# Edits to a minibinder against Laceyella IscA

A strand phenylalanine in the target, the Fe-S cluster assembly iron-binding protein IscA from Laceyella, offered a binder both a ring to pack against and a backbone to hydrogen-bond with.

Target sequence: MHIEISAGALSRLLEAKPTEEAALRVAAITEGCGCGADVVFEMNWDYVKPDDLVVAVSPALRMVLDRESAQFFGADLAVDWHDRNQAYVLKNKEQIFSNRLLLY

Starting minibinder, 91 residues: MDLEEVKENYDFSRPKEAFEVAKEALEKDNSEAVVKVVEWYIDNGHLYSIKVLAKYIKDSGDPLLREIMRKAAEVIYEEGYYNKIMEEFLQ

The two are predicted to dock like this:
């Protein structure tokens, strides 16, 4: 998986980083209730877990995804900062997932 | 489900909850409720959810649904992304 983070997003993430060992978890959460479920996108600080895909996006920032999220996003993922919305943008080359993603 | 109920009684914390409301509203021909869900998606940046919902609306001739989806398509296009289903709502 290829991951890009804009300079504006990266600086804000590093300012928000709670500990040196914290990784940025990005998730696509699909609920399998058989109701035509929608996908929820979340971004939060977490510990690296067994079976995580781990990507060093800078010397100071690792991103982690569980297997299902990594399969959902596919080959590429990008995180940007939206100045007007004061929130993160989550996207790939094909589409934009959110232009108002919040960090928990 | 009526428009006031959607606006006043839903604390949408996730796009799935809003999506389930929109699907029920479509089944009941409550286009005004669907419009409010799409407005909530726009207001909260749930652009992927709009694309998923569009698959259920793409063949509708309902002018309320076509207009709100046209506005949603403009938002996605403004972000620099092209989507074939969403393009069908642009005029």
């Amino acid at each position: 998986m290829h991951i890009e983070i804009s300079a504006g997003a990266l600086s804000r993430l590093l300012e928000a980083k709670p500990t040196e060992e914290a990784a940025l978890r990005v998730a696509a959460i699909t609920e399998g209730c058989g109701c035509g479920a929608d996908v929820v996108f979340e971004m939060n600080w977490d510990y690296v877990k067994p079976d995580d895909l781990v990507v060093a996006v800078s010397p100071a920032l690792r991103m982690v995804l569980d297997r299902e999220s990594a399969q959902f996003f596919g080959a590429d993922l990008a995180v940007d900062w939206h100045d007007r919305n004061q929130a993160y943008v989550l996207k790939n080359k094909e589409q934009i997932f959110s232009n108002r993603l919040l960090l928990y | 489900m009526d428009l006031e109920e959607v606006k006043e009684n839903y604390d949408f914390s996730r796009p799935k909850e809003a999506f389930e409301v929109a699907k029920e509203a479509l089944e009941k021909d409550n286009s005004e409720a669907v419009v409010k869900v799409v407005e909530w998606y726009i207001d909260n940046g749930h652009l992927y959810s709009i694309k998923v919902l569009a698959k259920y609306i793409k063949d509708s001739g309902d002018p309320l649904l076509r207009e709100i989806m046209r506005k949603a398509a403009e938002v996605i296009y403004e972000e620099g992304y092209y989507n074939k289903i969403m393009e069908e709502f642009l005029q």

All structures and binding effects here were computed rather than measured, and may be mistaken.

That phenylalanine, target Phe97, shared backbone hydrogen bonds with Leu47 and Tyr48 in the binder's fourth helix. Each design was made from the best one so far, called the reference.

## p.Tyr81His

Against the target, p.Tyr81His was predicted to perform worse than the reference. In a binder loop, Tyr81 had rested against target Lys91, Glu94, Gln95 and Ile96 and hydrogen-bonded to the Asn92 backbone. The variant could not be placed reliably. Histidine's smaller, more polar ring may have covered this patch less well.

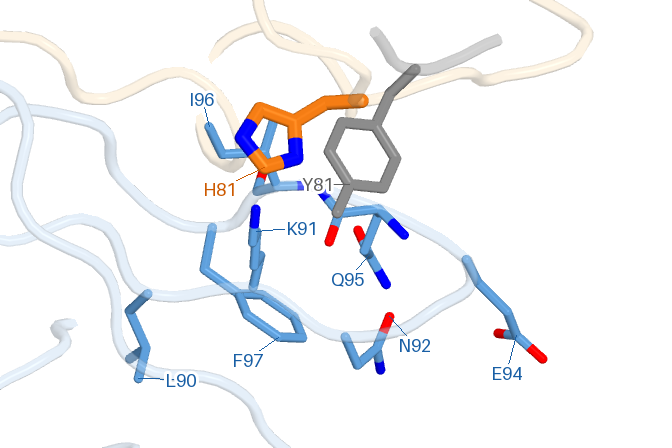
p.Tyr81His laid onto the reference pose near target Lys91, Asn92 and Ile96, with the old side chain gray, the new one orange and target residues blue. Throughout, dashed lines are the polar contacts of just the one model drawn; the text follows the consensus of the predictions, so the two can differ.

## p.Leu47Val

The p.Leu47Val edit weakened the predicted interaction. Binder Leu47 had lain against target Ile96 and Asn99, and with valine no dependable pose emerged. Shorter and branched close to the backbone, valine may have lacked the reach or suited the helix poorly.

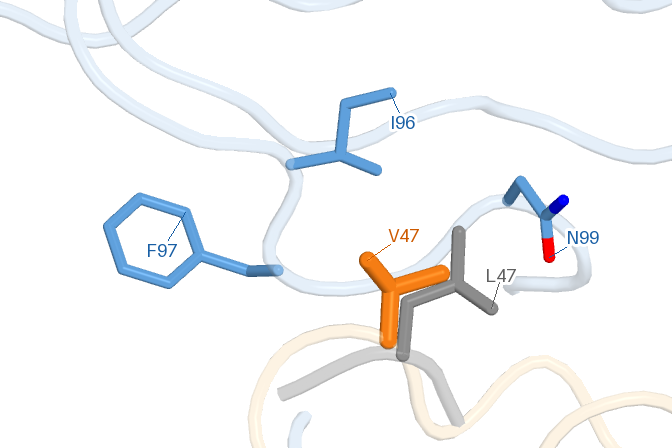
p.Leu47Val beside target Ile96, Phe97 and Asn99.

## p.Asp43Asn/p.Leu47Asn

In the model, p.Asp43Asn/p.Leu47Asn appeared to leave the binder worse at binding. Asp43, in its third helix, had hydrogen-bonded through its backbone to target Arg100, but the variant's placement was uncertain. Swapping leucine for a polar amide beside target Ile96 was a plausible cost, although neither edit was tested alone.

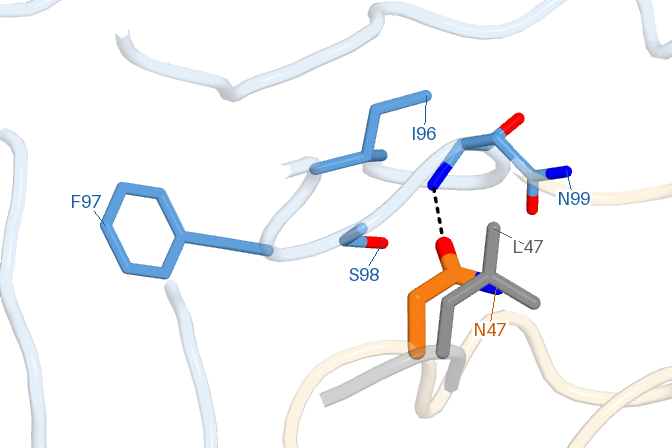
p.Leu47Asn with target Ile96, Phe97, Ser98 and Asn99.

## p.Tyr81Phe/p.Glu87Gln

The p.Tyr81Phe/p.Glu87Gln mutant was expected to bind more avidly than the reference, and both edits were carried forward. Binder Phe81 kept the packing against target Lys91, Glu94, Gln95 and Ile96 while giving up the bond to Asn92, which therefore seemed dispensable. Position 87, in the binder's sixth helix, had no lasting target contact before or after. The gain could have come from either edit.

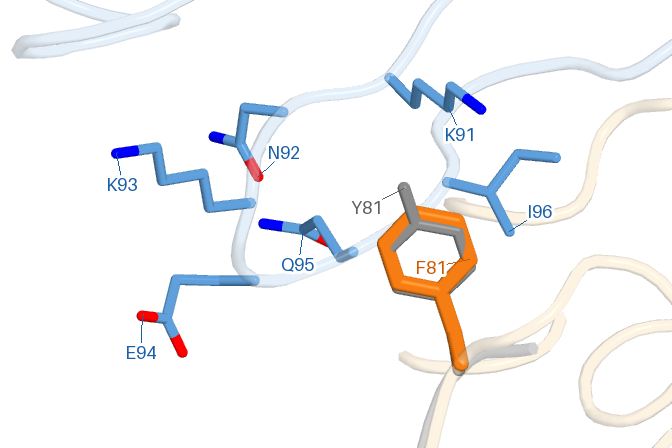
p.Tyr81Phe among target Lys91, Asn92, Glu94, Gln95 and Ile96.

## p.Asp43Tyr

Built from that reference, p.Asp43Tyr was by far the stronger binder in the prediction, and replaced it. The backbone bond to target Arg100 persisted. Elsewhere, binder Phe19 shifted from target Ala37 to Asp38, and binder Ser49 gained a hydrogen bond to that aspartate. Binder Arg14 and Lys16 left target Glu31 and Asp38, respectively. Since the new ring added no contact, the benefit may have been indirect.

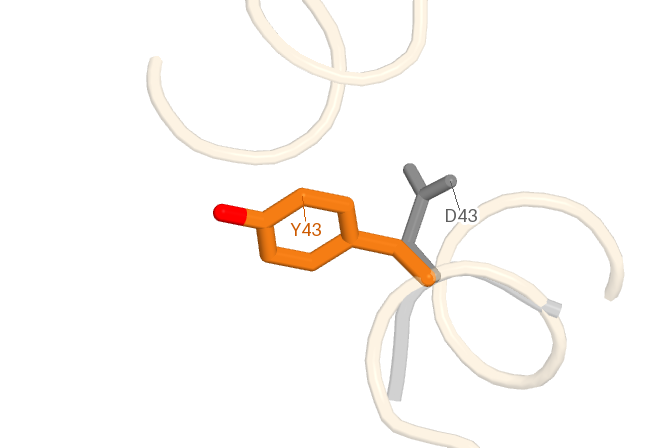
p.Asp43Tyr, with no target residue near enough to draw.

## p.Glu78Asp

Against the target, p.Glu78Asp was computed to perform far worse than the reference. Glu78, in the binder's fifth helix, had made no persistent target contact, yet shortening it by one methylene left no trustworthy pose. The contacts did not explain this.

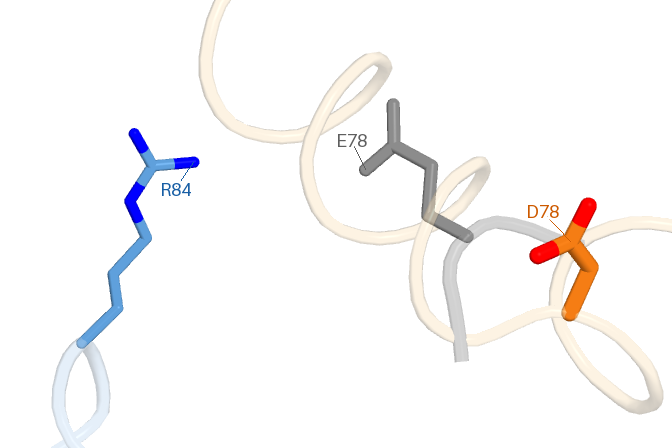
p.Glu78Asp near target Arg84.

## p.Arg14Gln

The thing to know about p.Arg14Gln was that it greatly weakened the modelled interaction. Binder loop residue Arg14 had formed a salt bridge with target Glu42 at the start, but had no stable partner in the reference. Glutamine only grazed target Glu31 and Val40. Target Asp38 lost binder Phe19 and Ser49 and regained binder Lys16, while binder Phe19 and Val52 settled against target Ala37. Removing a positive charge near this acidic surface may have prompted the rearrangement.

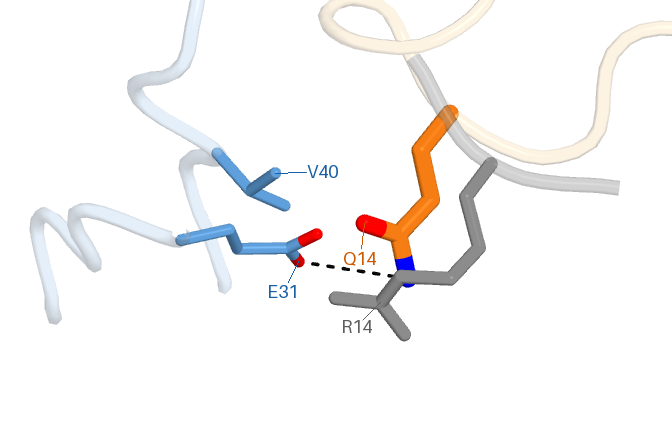
p.Arg14Gln beside target Glu31 and Val40.

## p.Asn44Trp

In the model, p.Asn44Trp appeared to leave the binder better at binding, and this design became the reference. Asn44, in the binder's third helix, had only brushed target Arg100, whereas tryptophan packed against it. A broad indole ring suits arginine's flat, charged group and aliphatic stem, which probably accounted for the gain.

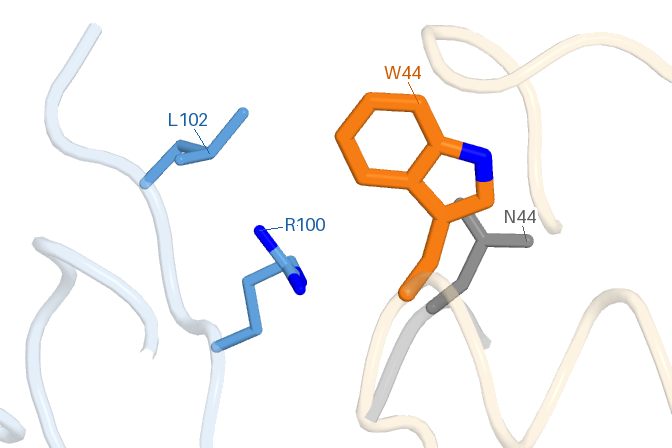
p.Asn44Trp with target Arg100 and Leu102.

## p.Asn30Phe

The p.Asn30Phe mutant was expected to bind far less avidly than the reference. Neither residue at this binder loop position held a target contact. Hydrogen bonds nevertheless disappeared between binder Ser49 and target Asp38, and between binder Lys51 and the target's Ile96 backbone. The bulky ring may have disturbed the binder's own shape.

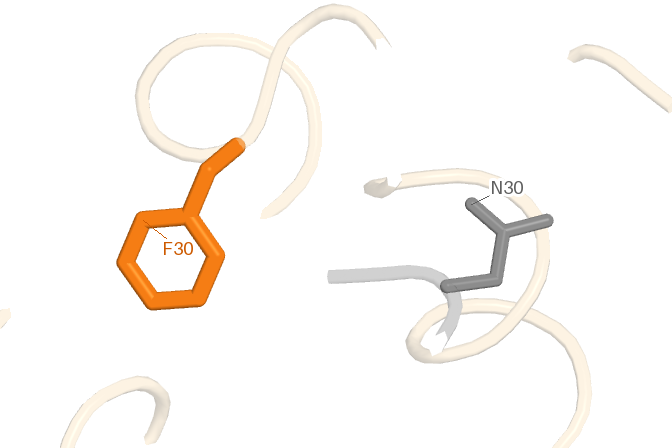
p.Asn30Phe, with the old binder laid onto the new pose and no target residue within drawing range.

## p.Lys16Trp

Made from the reference, p.Lys16Trp was the weaker binder by prediction. Tryptophan in this binder loop lay against target Glu31 as lysine had, but binder Lys51 lost its bond to the target's Ile96 backbone. Lysine's charge was plausibly the better match for the glutamate.

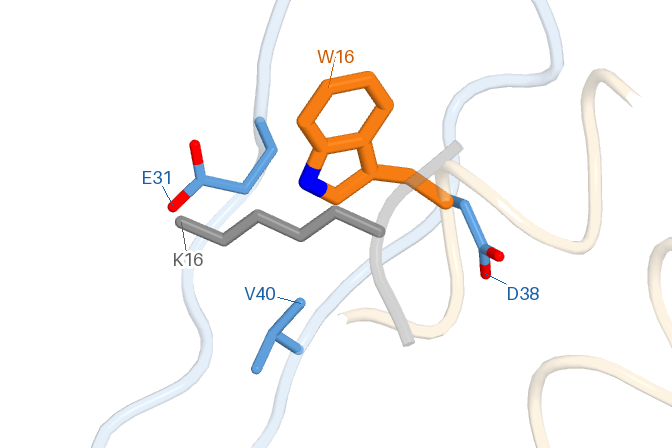
p.Lys16Trp near target Glu31, Asp38 and Val40, with the old binder laid onto the new pose.

## p.Tyr48Asn

Against the target, p.Tyr48Asn was predicted to perform far worse than the reference. Binder Tyr48 had nestled among target Val39, Phe41, Phe72, Gln95 and Phe97, and the variant had no reliable placement. A small amide presumably could not fill this largely hydrophobic, aromatic pocket.

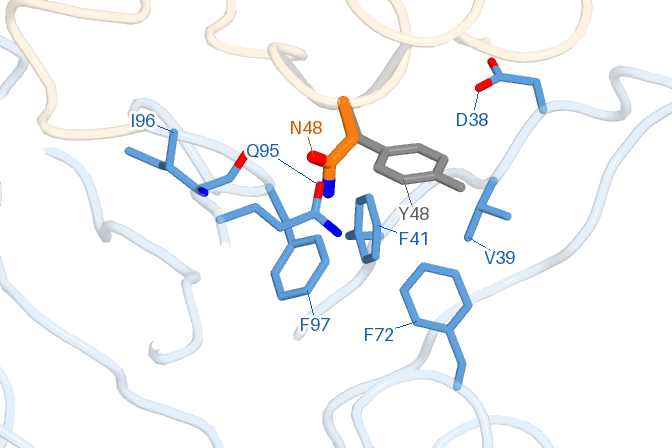
p.Tyr48Asn laid onto the reference pose among target Val39, Phe41, Phe72 and Phe97.

## p.Leu47Phe

The p.Leu47Phe edit sharply weakened the computed interaction. Leucine's packing against target Ile96 and Asn99 gave way to an uncertain pose. Together with the valine and asparagine designs, this suggested that shape mattered as well as hydrophobicity beside the backbone bond to target Phe97.

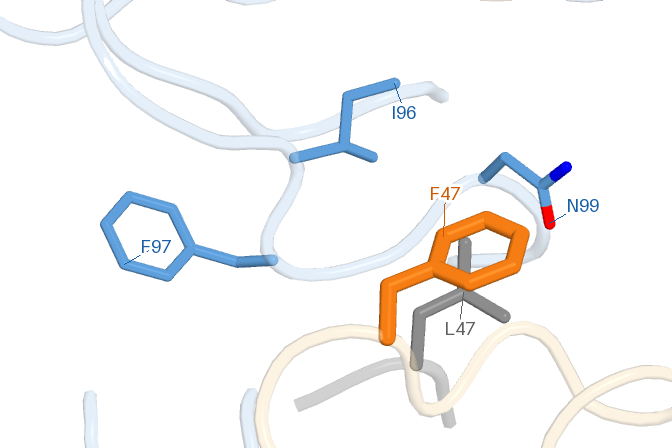
p.Leu47Phe beside target Ile96, Phe97 and Asn99.

## p.Phe19Tyr/p.Trp44Asp

In the model, p.Phe19Tyr/p.Trp44Asp appeared to leave the binder much worse at binding. Phe19, in its second helix, had leaned on target Asp38, and its Trp44 on target Arg100. The variant could not be positioned with confidence. Aspartate's complementary charge may have been a poor substitute for the ring against arginine, but the added hydroxyl at position 19 could also have contributed.

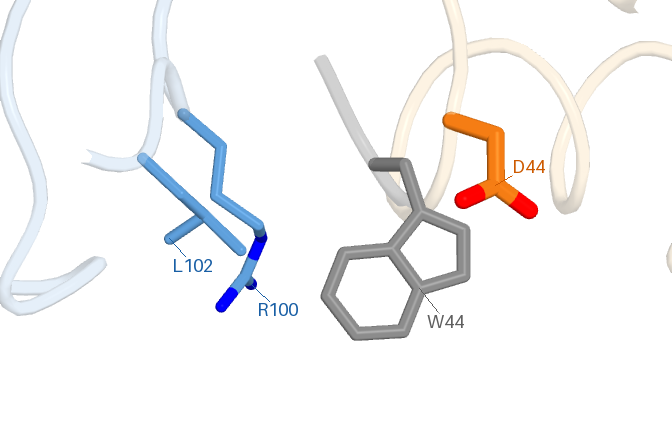
p.Trp44Asp laid onto the reference pose near target Arg100 and Leu102.

## p.Glu79Asn/p.Phe81Tyr

The p.Glu79Asn/p.Phe81Tyr mutant was expected to bind much less avidly than the reference. Glu79, in the binder's fifth helix, had hydrogen-bonded to target His82 and Asn99; the shorter, neutral asparagine retained only the packing against target Ile96. Binder Tyr81 recovered its bond to the target's Asn92 backbone and also touched target Lys93.

Binder Arg14 gained a salt bridge to target Glu31, but binder Trp44, Ser49 and Lys51 lost their holds on target Arg100, Asp38 and the Ile96 backbone, respectively. The losses apparently outweighed the gains, though the two edits' shares could not be separated.

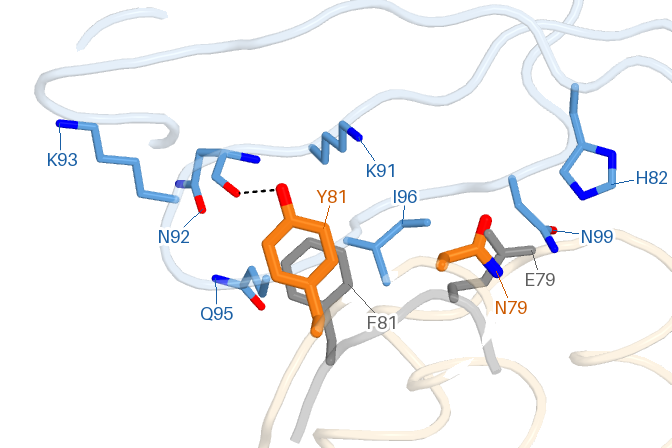
p.Glu79Asn/p.Phe81Tyr with target His82, Asn92, Ile96 and Asn99.

## p.Phe12Asp/p.Tyr41Asn

Derived from the reference, p.Phe12Asp/p.Tyr41Asn was the weaker binder as modelled. Binder loop position 12 had no regular target contact either way, and position 41, in the third helix, lost a glancing touch on target Asp38. Binder Lys51 also lost its bond to the target's Ile96 backbone. Removing either ring may have loosened the binder's internal packing.

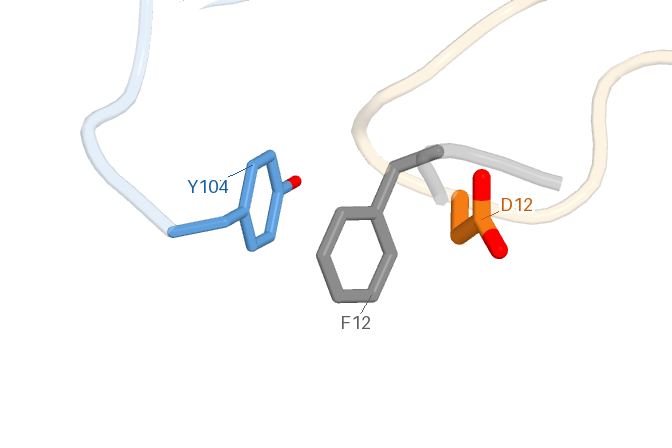
p.Phe12Asp near target Tyr104.

## p.Tyr48Phe

Against the target, p.Tyr48Phe was predicted to perform far worse than the reference. Phenylalanine kept the same pocket neighbours and the backbone bond to target Phe97. Elsewhere, binder Trp44 came away from target Arg100, and binder Arg14 formed a salt bridge with target Glu31. The hydroxyl seemed important, but the local contacts did not show why.

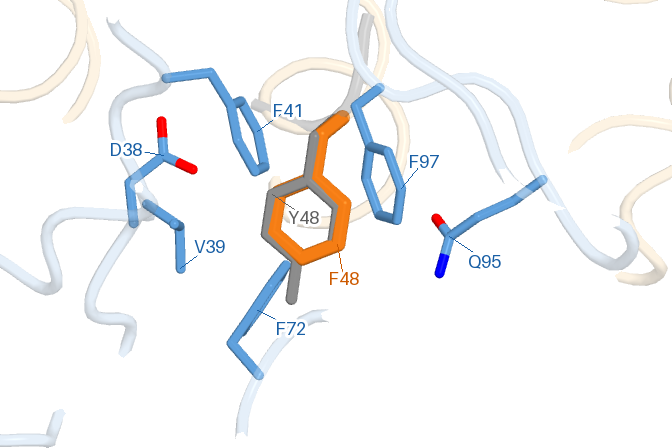
p.Tyr48Phe among target Asp38, Val39, Phe41, Phe72, Gln95 and Phe97.

## p.Asp43Tyr/p.Asn44Trp/p.Tyr81Phe/p.Glu87Gln

The best design overall carried these four edits. It had a confidently modelled interface and was predicted to bind far better than the start.

Final sequence: MDLEEVKENYDFSRPKEAFEVAKEALEKDNSEAVVKVVEWYIYWGHLYSIKVLAKYIKDSGDPLLREIMRKAAEVIYEEGFYNKIMQEFLQ

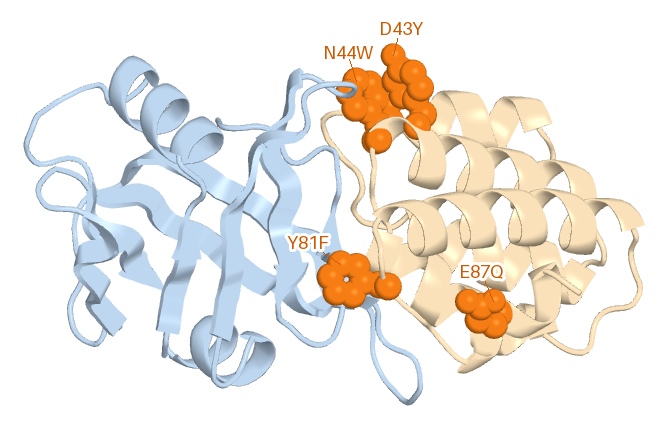
The final complex, with the target pale blue, the binder pale orange and the side chains changed from the start as orange spheres.

The predictions favored a binder anchored along the target's Gln95 to Arg100 stretch by backbone hydrogen bonds from binder positions 43, 45, 47 and 48. They preferred leucine at 47, against target Ile96, and tyrosine at 48, in the aromatic pocket. Around that core they favored tyrosine at 43, tryptophan at 44 against target Arg100 and, on the evidence of paired edits only, glutamate at 79 and phenylalanine at 81.

They also favored keeping positive side chains at binder positions 14 and 16, near the target's acidic residues. They disfavored reshaping Leu47, trimming Tyr48 even by its hydroxyl, and placing histidine at 81. Nor was a lack of target contact a sign that a position could be changed freely: the edits at binder Asn30 and Glu78 both carried large predicted costs.